# Editing a minibinder against an AB hydrolase-1 domain-containing protein

The target was an AB hydrolase-1 domain-containing protein from Candidatus Woesebacteria.

Target sequence: MKTIILPGYSLHNKDWAQDLKRELNLGHEIIVHNWEHWQGKASLSPRRETARILQELGEGEVNIIAKSVGTFICVILAPNLKGRVRKVILCGIPSVSNDRKEKFIDGLREIPSENVICFQNAGDPFASYDEVKIFLAGVSPKIKVIKKERSDHSYPYPEEFTRFLNE

Starting binder: EEEEEEEEEELMEKMLEAVKKKVEKLLDAGVVPNSPEAIKEFYALVQNSVFNSLGLDEDDPKSRDLFWFAFINVMEDFMEKYGGKA

Predicted starting complex, target first:
């Protein structure tokens, strides 16, 4: 079993992901996915990143922790794992348009809703907790959405992530 | 498959550059998306401008997905530079 962290787009998210990896207490391998564009050469390609992630994961059951643009990669990736996805943590879903709803429906369809949780800051500048709660109600109404009392796009919740993944 | 991947990369690069330019122009003009409601309006404004400047079909799902990635990327970079992260 492995847990993969799909961070946000900017290089600052590498520090967040590494800090999270150090603070997670899971007892199995934790992979921080490093986007190719962090090396200054290529732009983000969802298709190429999905292929890279599949190679990193190898075989076996997988948990996913995804933040911001990582949440969209997560929902593209999950169908390609064909039932290998155990639990999903979504953070800071940037639901700035309804166009992504069908992708989330398709990507999360095979995962039991009790195995998906979302953490959304109340005042996240891309989408508030209230907006994401409505968004996810249209995707899978039983997905738990946890409100956090922050107004930024930061998701430093390793204790809660560990608790959910160990349930 | 390789040809589609190269086309996607080229469009993504064009999207990033166009989005960055438009966002920077708007911020310089004092248009600041400082609430979730304002960010949705800002998204629509930037999307319309970028699609027009690149001659893209507004109904093309691929172009809309790539624009979403580009917009979030640019806005994360600006938020990081101007007070979003420790």

All structures here were computer models, and every effect on binding was predicted from them rather than measured.

## Variant 1: N73→K

The first edit put lysine in place of N73, which sat in the binder's third helix and rested against target Y9. With N73→K, the binder was predicted to perform like the starting design, which remained the baseline.

Lysine still lay against Y9. Elsewhere, binder D77 gained a hydrogen bond to target S10, while binder Y43 left target V96 and S97, and binder W68 traded a hydrogen bond to the target's P94 backbone for contact with S95. These changes may have roughly cancelled.

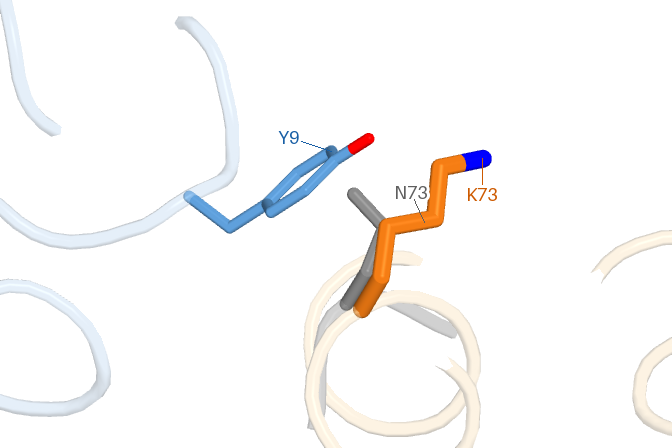
N73→K beside target Y9, with the old side chain in gray, the new one in orange and target residues in blue. Here and below, any dashes link polar atoms that lie close in one sampled model; the text goes by what most predictions agree on, which may be fewer bonds.

## Variant 2: R64→A

Binder R64, in helix 3, formed a salt bridge with target D99 and a hydrogen bond from its backbone to target R100. Following R64→A, the binder was expected to hold the target about as strongly as before, and the edit was not kept.

Alanine only grazed R100. Binder E80 gained a hydrogen bond to target H12, and binder E76 lost one to the backbone of target Y9. The D99 salt bridge apparently added little, as is common when water competes for a charged pair.

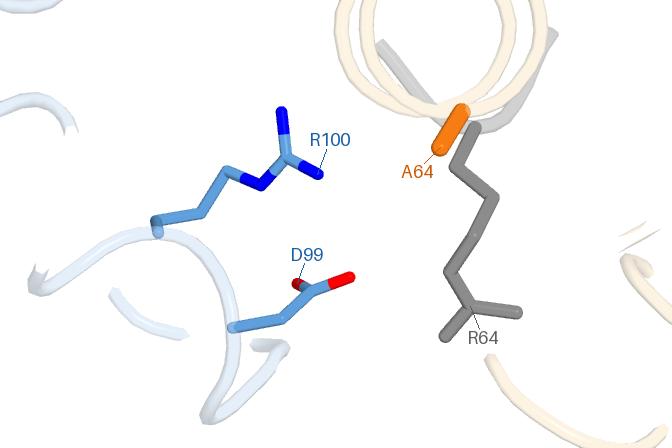
R64→A with target D99 and R100.

## Variant 3: E1→S

E1, at the binder's N-terminus, made only glancing contact with target R47. The predicted affinity of the E1→S variant came out ahead of the baseline, so the edit was carried forward.

Serine had no lasting contact with the target, so the contacts did not explain the gain. Removing one charge from a long run of glutamates may have helped indirectly.

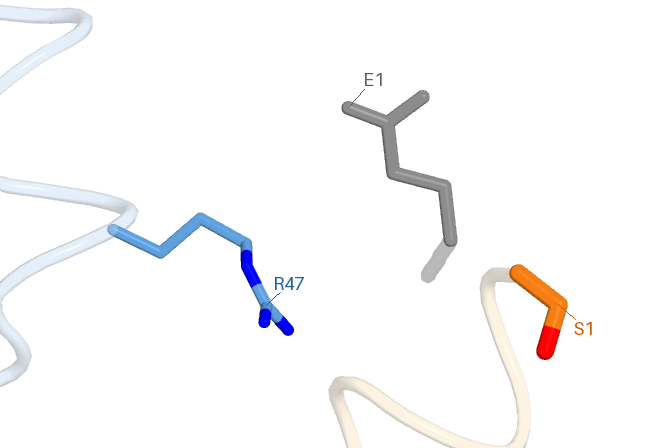
E1→S with target R47.

## Variant 4: E13→K

This edit reversed the charge of binder E13, a helix 1 residue that just brushed target S43. The variant was predicted to bind more weakly than the baseline and was dropped.

The modelled complex was too uncertain for new contacts to be read from it. A positive charge might have been unwelcome near target K41, but that was only a guess.

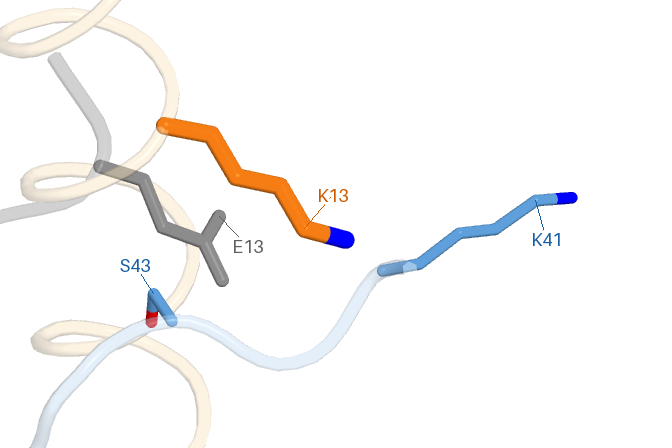
E13→K with target K41 and S43.

## Variant 5: E13→D

The same glutamate, with its faint contact to target S43, was next shortened to aspartate. In the prediction, E13→D performed on a par with the baseline, so E13 stayed.

Aspartate formed a hydrogen bond to S43. Binder E8 also picked up target P46 and the R47 backbone, and binder P36 met target E131, all without a clear benefit. Together, the two edits suggested that charge mattered more than side-chain length at position 13.

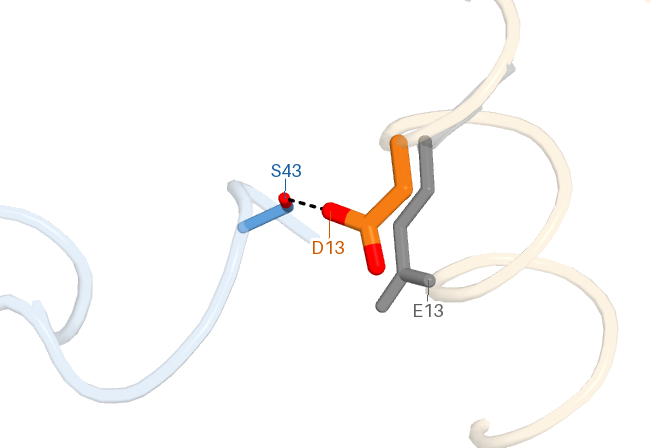
E13→D with target S43.

## Variant 6: F69→W

Binder F69, in helix 3, sat in a hydrophobic patch formed by target L44, P46, V69, F72 and I73. After F69→W, the binder was predicted to grip the target more strongly, and this became the baseline.

Tryptophan kept those partners and also reached target I76. The binder shifted on the target, and its N73 gained contact with target S43 and hydrogen bonds to Y9 and the L44 backbone. In exchange, binder D65 lost its salt bridge to target K103, while binder Y43 and W68 stopped packing against target V96 and P94, respectively. The larger ring probably covered the patch more fully, although the rearrangement may also have contributed.

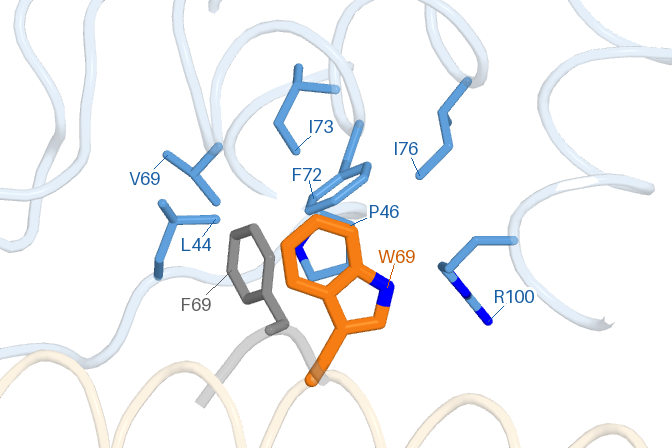
F69→W among target L44, P46, V69, F72, I73, I76 and R100.

## Variant 7: E76→Y

Binder E76, in helix 3, had started out with hydrogen bonds to target residues including S68 and H153, but in the current baseline it merely leaned on target Y9. Set against that baseline, the computed affinity of E76→Y came out far ahead, and the edit was kept.

Tyrosine packed against both Y9 and F126 of the target. An aromatic ring likely suited these aromatic neighbours better than a carboxylate, which is costly to remove from water when it has no polar partner.

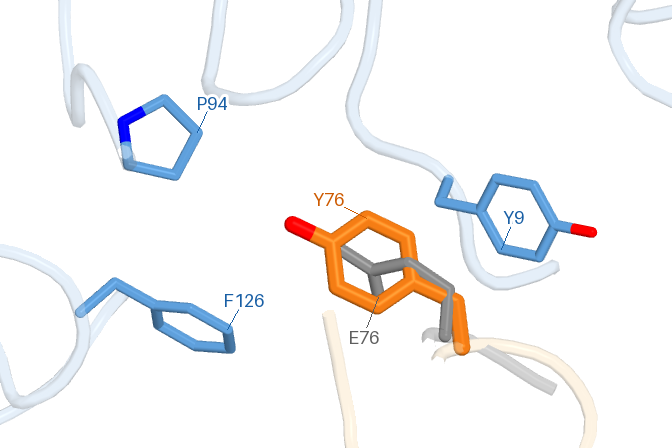
E76→Y with target Y9, P94 and F126.

## Variant 8: G83→Q

G83 lay in the binder's C-terminal loop and had no stable contact with the target. The G83→Q variant was modelled as binding more weakly than the baseline, so glycine was retained.

Glutamine found no steady partner either, leaving no explanation in the contacts. Glycine allows backbone angles that other residues disfavor, and the tail may have needed that freedom.

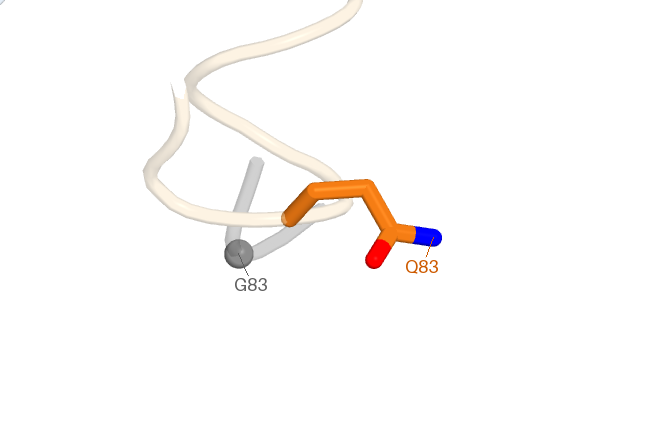
G83→Q, with no target residue near enough to be drawn.

## Variant 9: W68→L

Binder W68, in helix 3, rested against target F72 and R100. With W68→L, predicted performance matched the baseline, which was left unchanged.

Leucine reached the same two residues. In binder helix 2, P36 gained contact with target P125 and F126, and K40 formed a salt bridge with target E131. Meanwhile, binder L16 and W69 lost target S43 and I76, respectively, and binder D77 lost its hydrogen bond to target Y9. A smaller hydrophobic residue seemed adequate here, perhaps because the gains offset the losses.

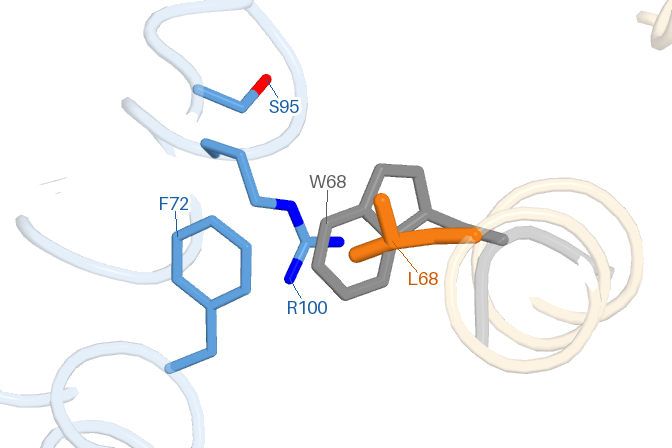
W68→L with target F72, S95 and R100.

## Variant 10: N73→K on the current baseline

Lysine was tried again at binder position 73. By now, N73 nestled against target S43 and L44 and made hydrogen bonds to target Y9 and the L44 backbone. Following N73→K, the binder was predicted to bind far more weakly, and the edit was discarded.

Lysine still touched Y9 and S43 but made neither hydrogen bond. Binder L16, W69 and D77 also lost their packing against target S43, I76 and Y9, respectively. The short amide of asparagine probably fitted a spot that a long, charged chain could not. The same edit had been neutral before those hydrogen bonds existed, so a tolerance seen in one pose did not carry over to another.

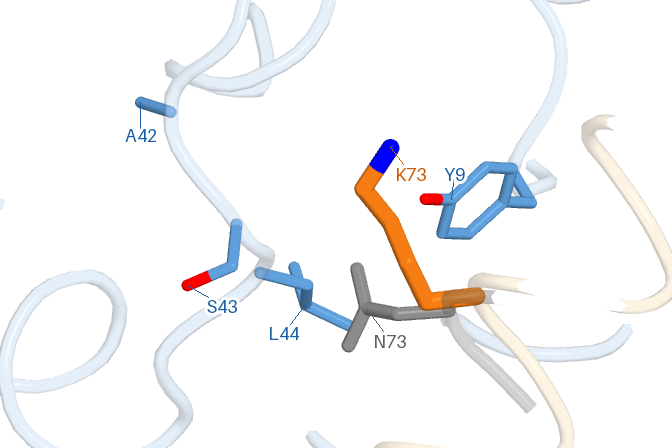
N73→K with target Y9, A42, S43 and L44.

## Variant 11: P36→N

P36, in the binder's second helix, had no consistent contact with the target. The expected affinity of P36→N came out even with the baseline, and proline stayed.

Asparagine only skimmed target E131, so the position was probably too peripheral for this swap to matter.

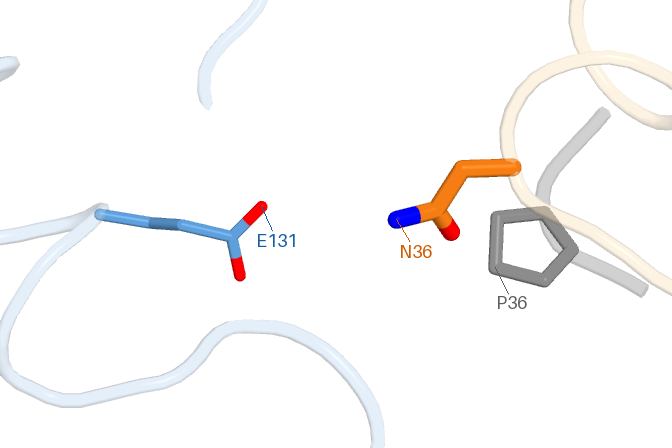
P36→N with target E131.

## Variant 12: E80→Y

Binder E80, late in helix 3, lay against target S10. With E80→Y, the binder was computed to bind less tightly than the baseline, and the edit was rejected.

Tyrosine kept the S10 contact, but binder Y76, one helical turn away, lost its contact with target F126. The second bulky ring may have disturbed the first while gaining no new partner of its own.

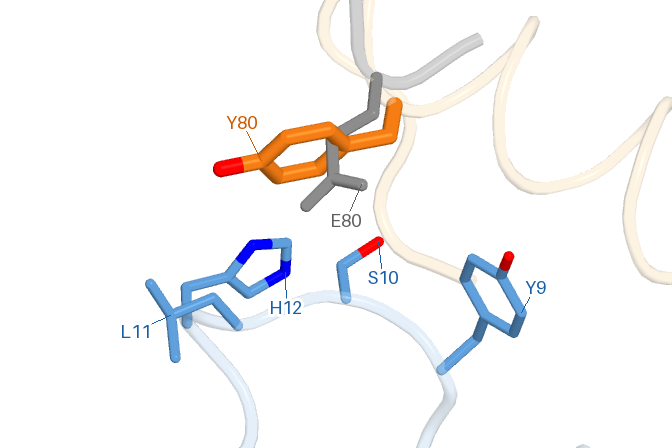
E80→Y with target Y9, S10, L11 and H12.

## Variant 13: E5→A

Binder E5, in helix 1, had paired with target R48 at the start, but now lay along target R47 and formed a salt bridge with it. The E5→A binder was predicted to perform like the baseline and did not replace it.

Alanine still touched R47 without the charge pair, suggesting that this salt bridge contributed little.

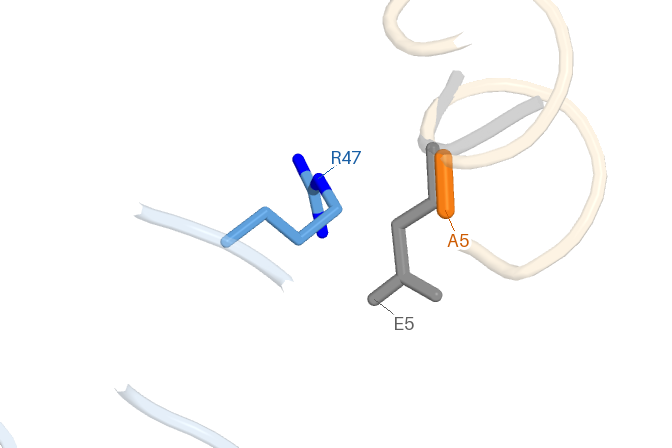
E5→A with target R47.

## Variant 14: E5→R

This edit gave binder E5, the salt-bridge partner of target R47, the opposite charge. After E5→R, modelled binding was about as strong as before, and the baseline stood.

Arginine packed against R47, bringing two positive charges close together. Flexible side chains and surrounding water may have softened the repulsion.

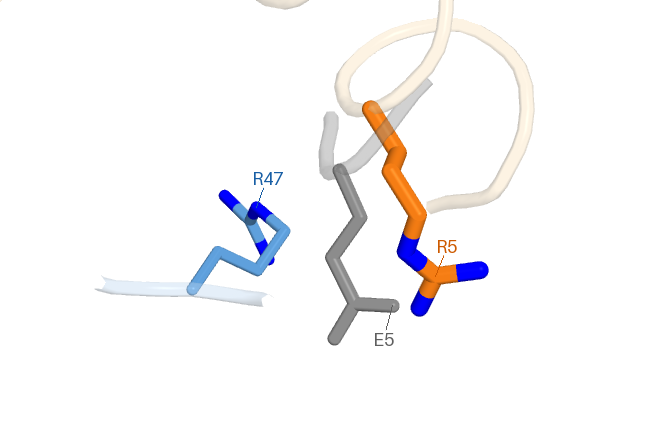
E5→R with target R47.

## Variant 15: E5→D

Here binder E5 was shortened while keeping the negative charge that paired with target R47. The predicted affinity of E5→D came out level with the baseline, so glutamate remained.

Aspartate preserved both the packing and the salt bridge. Since acidic, neutral and basic residues all fared alike, position 5 appeared to have little influence.

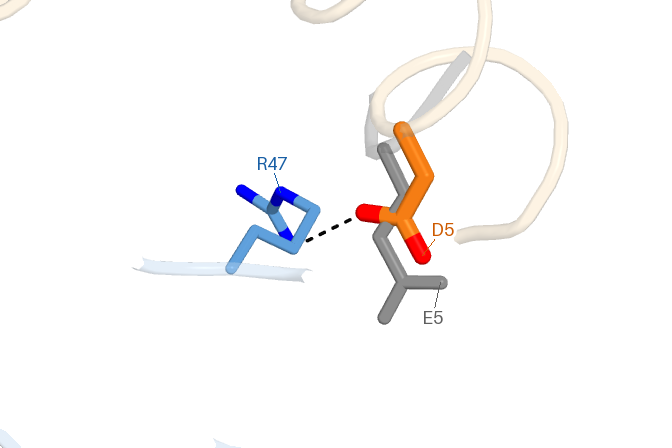
E5→D with target R47.

## The final design and what this target wanted

The best design carried E1→S, F69→W and E76→Y. It was predicted to bind far better than the starting binder, and its interface was modelled with confidence.

Final binder: SEEEEEEEEELMEKMLEAVKKKVEKLLDAGVVPNSPEAIKEFYALVQNSVFNSLGLDEDDPKSRDLFWWAFINVMYDFMEKYGGKA

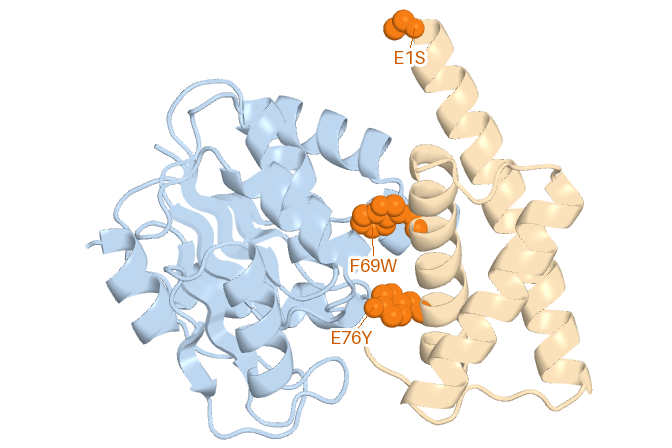
The final complex, with the target in pale blue, the binder in pale orange and the side chains of S1, W69 and Y76 as orange spheres.

The predictions favored an interface built around binder helix 3. They preferred tryptophan at 69 for the hydrophobic patch of target L44, P46, F72, I73 and I76, and tyrosine at 76 against target Y9 and F126. Between these rings, they favored keeping the small, polar N73 for its hydrogen bonds to target Y9 and the L44 backbone. Serine was also preferred to glutamate at position 1, for no evident structural reason.

The salt bridges from binder positions 5 and 64 each appeared dispensable when tested, and position 68 accepted leucine as well as tryptophan. The predictions argued against lysine at 13, tyrosine at 80, glutamine in place of the loop glycine at 83 and, above all, lysine at 73 once the asparagine's hydrogen bonds had formed.